The starting design was a nanobody directed at a bacterial nicotinamidase. All structures and binding effects described here came from computation, and none was measured in a laboratory.

Target sequence: MDSLVIVDCQYDFIDGSLACSGSHEAVAYLINFINRHEMEVLYTSDWHSPANRSFKVNGGIWPIHCVAGEKGSALDRHFFADIIDVKNRPNEENIFHKGMDDIVEEYSAFHGINKKGIPLGTMVTDHVYVGGIASEYCVKETVFELLKAGHKVTLLVKGLGYVDYNGHLVAIDAMKKLGVEILE

Starting nanobody, numbered sequentially along the chain: EVQLVESGGRLVRTGGSLRLSCAASGRTFSRLHFGWFRQAPGKEREVVAAISSSKGITRHADFVKGRFTISRDNAKNTVYLQMNSLKPEDTAVYYCAAERLGGGRDGTGYWGQGTQVTVSS

Folding the sequences together gives this model.
């Protein structure tokens, strides 16, 4: 059985403060993919304090986003409602939080932790499917860490949201050149 | 448009307490994310505490751990910084800042003019 990592499909990245292009379509695609394939599904989330240095008001480059406990940090409701196999709906064991250190920019979800403190990178299977938001940041960096750890990675292109279309294409090409299988 | 006016800064002895206030004008108070920042002479501005928009989730810098408390009163359109057990190292100009949730990458932050806190030995 393979695993699917759903990167940061949170409201702030879909239609909130840092809304990304293609995010609604990506979420719909990923839910459909989950319902048609037997996989272990793992979710990641940016989980920032209000003082996170990634925010513009705190000296960073991003608008305020994914403040832990605010609406914008929540995963899209359709993952809870529309996934047929209840084990693959988001829960305390399969949600992995990252970006909790206020002074470190943490794009990759590989070291994200669940409620029990277990890192995502220890829970994935040998072959990992990846989708989510955003292609050129958290998705790309997560894929790079998975490759460094020796995993085979398949990227679900229709399951990607992105900040900038050209950056999205550049990111996909970079991952393909490192041996990532691209599923269109 | 948002305007921020700080008040309450003054001279206080070591070990004393102060409460700073930041009055915000405008109809968008509940959508604003607030922070208290400070800048001592010759040093970079640093985050002291922050409070989120709707649910009021807080974070305090480690160097003020247990001594300062940020809070907000949506009915009065005011953000507070309760400062206890003050030390000479807390001497700085304190700024209130806000950012509107949903402003995107092109959104603007709002800053007050600052209020001076001086802690004497």

The nanobody sat against a group of target loops. In CDR2, Ser52, Ser54 and Lys55 hydrogen-bonded to target Glu70, while Ala50, Ile57 and Arg59 gathered around target Pro50. His33 of CDR1 and Glu99 of CDR3 hydrogen-bonded to the target backbone and both leaned on target Ile64. Arg105 of CDR3 reached target Lys56, Pro63 and Val163, and the framework residues Phe37 and Val47 rested on target Val57 and Asn58, respectively.

## Design 1: position 100

The first substitution was arginine 100 to tyrosine, at a CDR3 position with no lasting target contact. It was predicted to weaken binding greatly, and the nanobody could no longer be placed reliably on the target. The contacts did not explain the loss, and the starting design remained the incumbent.

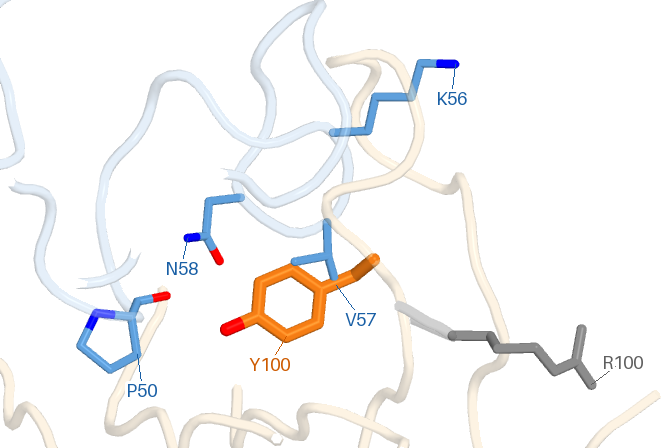
Arginine 100 (gray) to tyrosine (orange), overlaid on the earlier pose, with target Pro50, Lys56, Val57 and Asn58 in blue. The close-ups each come from a single predicted structure, whose polar contacts are dashed; the description keeps to bonds found in a majority of the models.

## Design 2: position 104

Glycine 104 to phenylalanine put a ring where CDR3 had only grazed target Ser17, Lys56 and Pro63. The design badly underperformed the incumbent in silico and gave no dependable binding geometry. The loop may have needed glycine's flexibility, or lacked room for the ring.

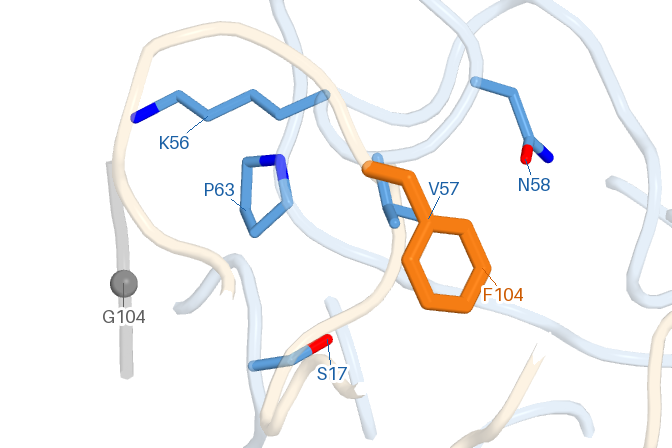
Glycine 104 to phenylalanine, overlaid on the earlier pose near target Ser17, Lys56 and Pro63.

## Design 3: position 59

In CDR2, arginine 59 to tryptophan replaced a side chain that lay along target Ser49, Pro50 and Ala51 and formed a salt bridge with target Asp102. This design was expected to be a much weaker binder than the incumbent. Its placement was uncertain, but loss of the charge pair was a plausible cause.

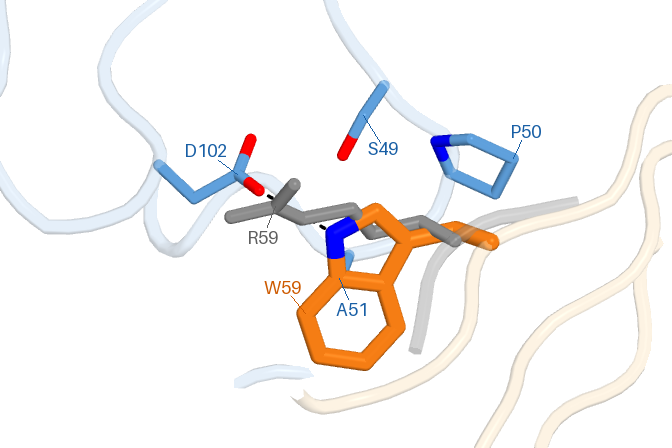
Arginine 59 to tryptophan, with target Ser49, Pro50, Ala51 and Asp102.

## Design 4: position 55

Lysine 55 to arginine kept a positive charge in CDR2. The lysine had hydrogen-bonded to the backbone of target Gly69 and lain against target Glu70, which its own backbone also engaged. Predicted binding weakened sharply, and no convincing complex emerged. Arginine's broader, flat tip perhaps could not fit where the lysine amine had.

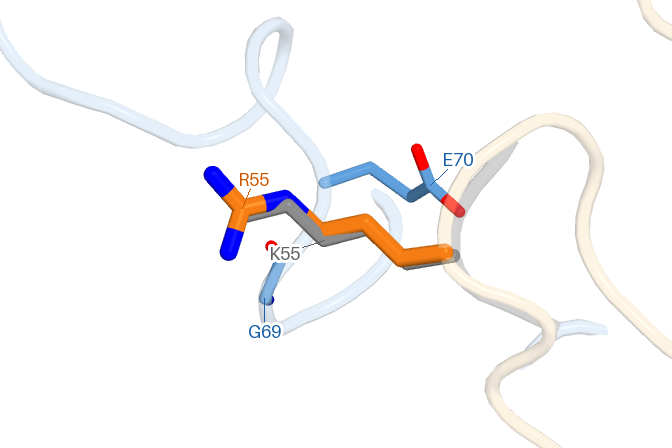
Lysine 55 to arginine, beside target Gly69 and Glu70.

## Design 5: position 101

Leucine 101 to valine shortened a CDR3 side chain that had brushed target Ser17 and Ile64. The design outperformed the incumbent in silico and took its place. Val101 settled against target Ile64, suggesting that a compact, branched side chain fitted this hydrophobic spot better.

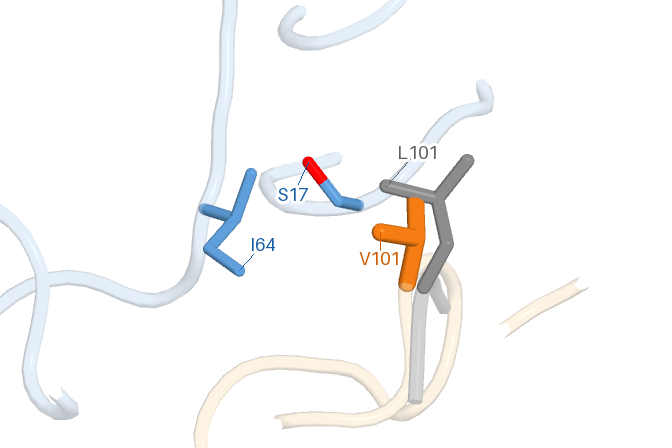
Leucine 101 to valine, with target Ser17 and Ile64.

## Design 6: position 97

At the base of CDR3, alanine 97 to valine enlarged a residue that had scarcely reached target Val57. Predicted binding was essentially unchanged, and the substitution was not kept. Val97 did meet target Val57, and the nanobody's Val47 regained contact with target Asn58, but the added packing brought no evident benefit.

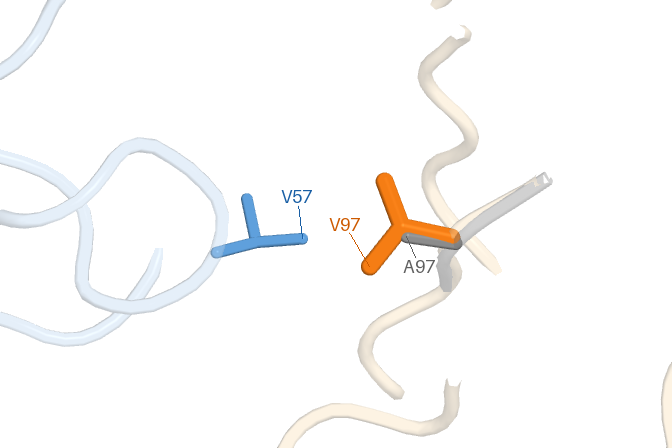
Alanine 97 to valine, next to target Val57.

## Design 7: position 57

Isoleucine 57 to proline altered a CDR2 residue that, in the incumbent, lay across target Pro50, Gly69 and Glu70. The result was expected to be a far weaker binder and had no reliable pose. Proline restricts the backbone and lacks an amide hydrogen, so it may have distorted CDR2 as well as removing the isoleucine's packing.

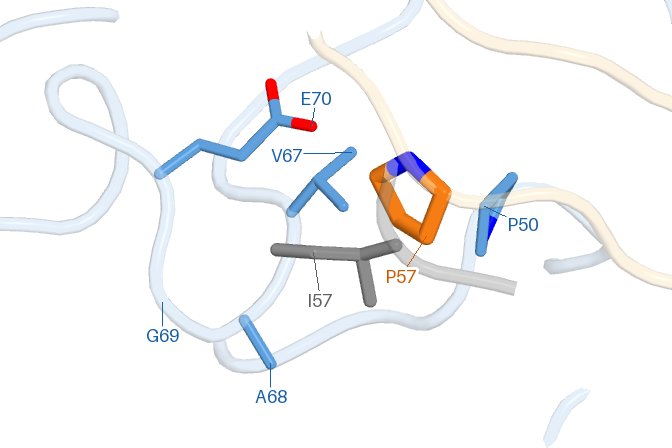
Isoleucine 57 to proline, with target Pro50 and the stretch from Val67 to Glu70.

## Design 8: position 31

Arginine 31 to aspartate reversed the charge of a CDR1 residue that had no persistent contact with the target. The substitution was predicted to strengthen binding and joined Val101 in the incumbent. Asp31 made no steady contact either, so any explanation was indirect, perhaps longer-range electrostatics or a change in the loop's preferred shape.

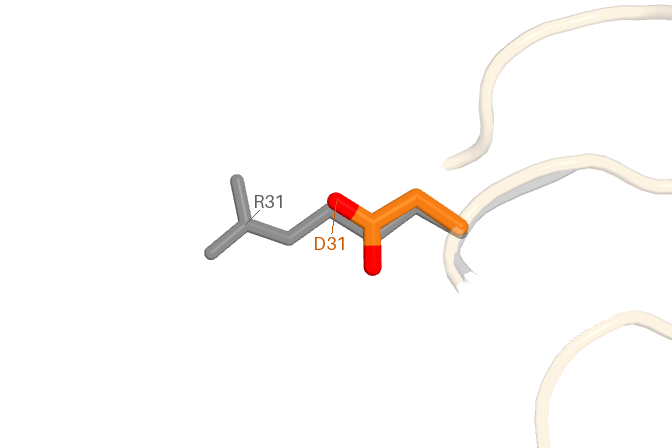
Arginine 31 to aspartate, with no target residue near enough to draw.

## Design 9: position 59 again

Arginine 59 to tryptophan was repeated with Asp31 and Val101 present, the arginine still spanning target Ser49, Pro50 and Ala51 and pairing with target Asp102. In silico, the design underperformed the incumbent by a wide margin. This time the complex could be examined: Trp59 covered the same residues and hydrogen-bonded to Asp102, and the backbone of the nanobody's Gly107 gained a hydrogen bond to target Lys56. A neutral hydrogen bond was apparently a poor replacement for the salt bridge.

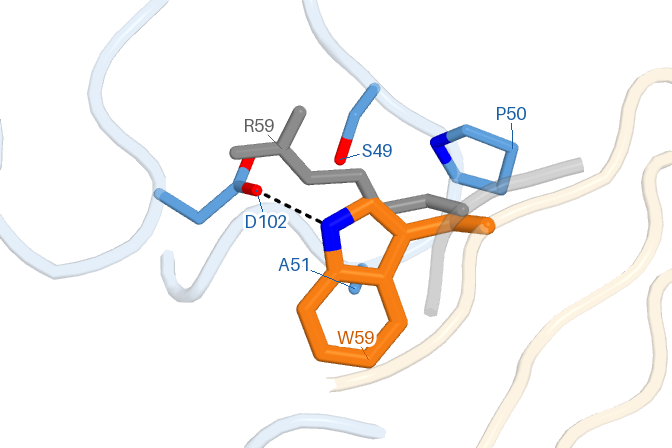
Arginine 59 to tryptophan, shown among target Ser49, Pro50, Ala51 and Asp102.

## Design 10: position 52

Serine 52 to asparagine lengthened a CDR2 side chain that had nestled against target Glu70 and hydrogen-bonded to it. A large weakening of binding was predicted, with no trustworthy placement. Although asparagine can also donate hydrogen bonds, the space beside the carboxylate probably suited a short hydroxyl better.

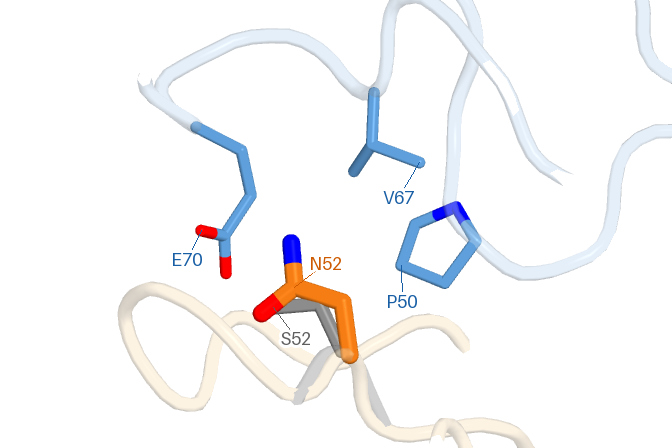
Serine 52 to asparagine, overlaid on the earlier pose with target Pro50, Val67 and Glu70.

## Design 11: position 106

Aspartate 106 to tryptophan changed a CDR3 residue in only glancing contact with target Lys56. The design was expected to be a much weaker binder than the incumbent, and its position on the target was unresolved. The bulky ring may have disrupted the loop, or the lost negative charge may have mattered near the lysine.

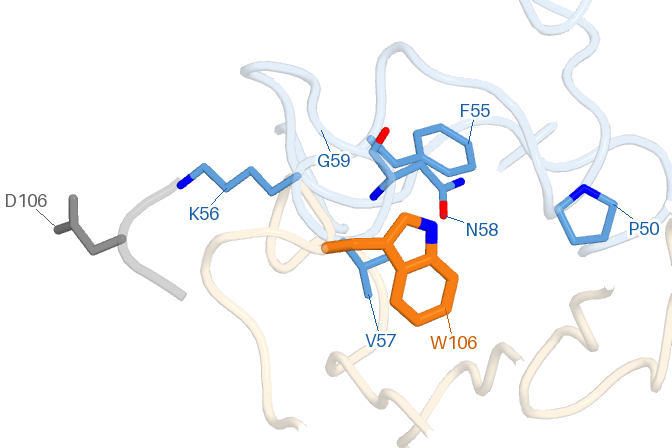
Aspartate 106 to tryptophan, overlaid on the earlier pose with target Pro50 and Phe55 through Gly59.

## Design 12: position 109

Glycine 109 to valine added a side chain late in CDR3, where the glycine had held no regular target contact. This design far outperformed the incumbent in silico and was carried forward. Val109 packed against target Lys56 and Val57, and the backbone of the nanobody's Gly107 hydrogen-bonded to Lys56. The valine likely supplied a nonpolar partner for Val57 and the lysine's hydrocarbon stem, and may also have steadied the loop.

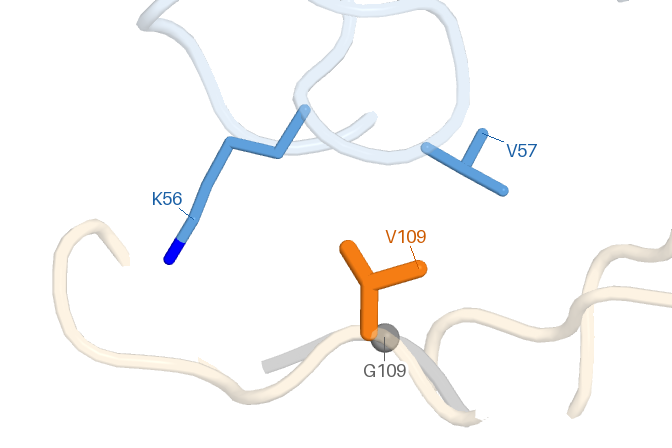
Glycine 109 to valine, with target Lys56 and Val57.

## Design 13: position 33

Histidine 33 to phenylalanine exchanged rings in CDR1. The histidine had touched target Pro50, Phe55 and Ile64 and hydrogen-bonded to the Pro50 backbone. The substitution was predicted to weaken binding severely. Phe33 met target Pro50, Val57 and Ile64 but could not form the hydrogen bond, while the nanobody's Ala50 and Val101 lost contact with target Ala51 and Ile64, respectively. A ring alone seemed insufficient here.

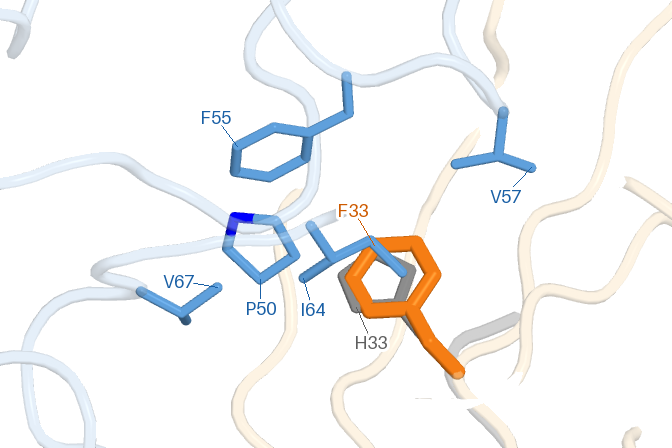
Histidine 33 to phenylalanine, among target Pro50, Phe55, Val57 and Ile64.

## Design 14: position 99

Glutamate 99 to aspartate trimmed a methylene from a CDR3 side chain that had rested on target Val57 and Ile64 and hydrogen-bonded to their backbones. The design underperformed the incumbent in silico. Asp99 still touched Ile64 but lost the hydrogen bonds, probably for lack of reach. The nanobody's Val101 also left Ile64, and a new hydrogen bond from its Gly104 backbone to target Lys56 did not compensate.

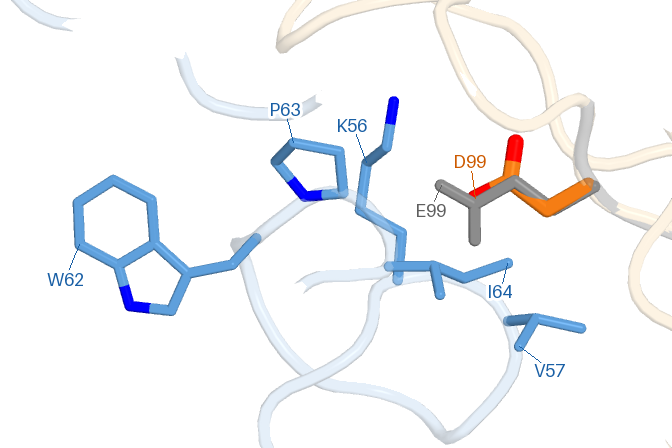
Glutamate 99 to aspartate, with target Lys56, Val57, Trp62, Pro63 and Ile64.

## Design 15: position 33 again

Histidine 33 to serine put a small polar group in place of the ring that had hydrogen-bonded to target Pro50 and also contacted target Phe55 and Ile64. The design was expected to be a far weaker binder than the incumbent. Ser33 only skimmed Ile64, and the nanobody's Ile57 and Val101 came away from target Pro50 and Ile64, respectively. Together with the phenylalanine result, this suggested that the site needed both bulk and a well-placed hydrogen-bond donor.

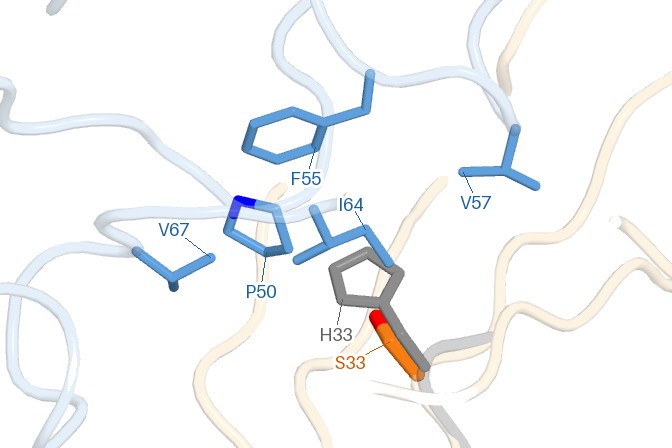
Histidine 33 to serine, with target Pro50, Phe55, Val57, Ile64 and Val67.

## The best design and what the target favored

Design 12 was the best overall, combining arginine 31 to aspartate, leucine 101 to valine and glycine 109 to valine. It was expected to be a much stronger binder than the starting design, and its interface was predicted with confidence.

Its sequence: EVQLVESGGRLVRTGGSLRLSCAASGRTFSDLHFGWFRQAPGKEREVVAAISSSKGITRHADFVKGRFTISRDNAKNTVYLQMNSLKPEDTAVYYCAAERVGGGRDGTVYWGQGTQVTVSS

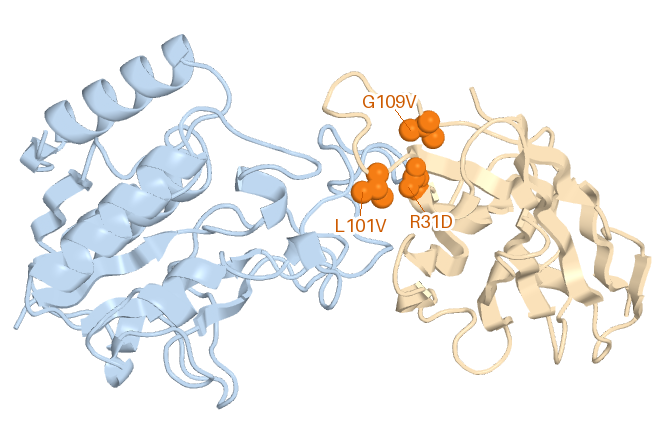
The whole final complex, with the target in pale blue, the nanobody in pale orange and the side chains that differ from the start as orange spheres.

The predictions favored a binder whose polar side chains closely matched the target loops in length and shape. These were His33 at the backbone of target Pro50, Glu99 at the backbones of target Val57 and Ile64, Ser52 and Lys55 around target Gly69 and Glu70, and a positively charged Arg59 opposite target Asp102. Around them, the predictions favored branched nonpolar residues: Ile57 on target Pro50, Val101 on target Ile64, and Val109 on target Lys56 and Val57. Away from direct contact, aspartate was preferred to arginine at binder position 31.

The predictions argued against proline at binder position 57, against the aromatic residues tried at positions 100, 104 and 106, and against even conservative substitutions at positions 52, 55 and 99.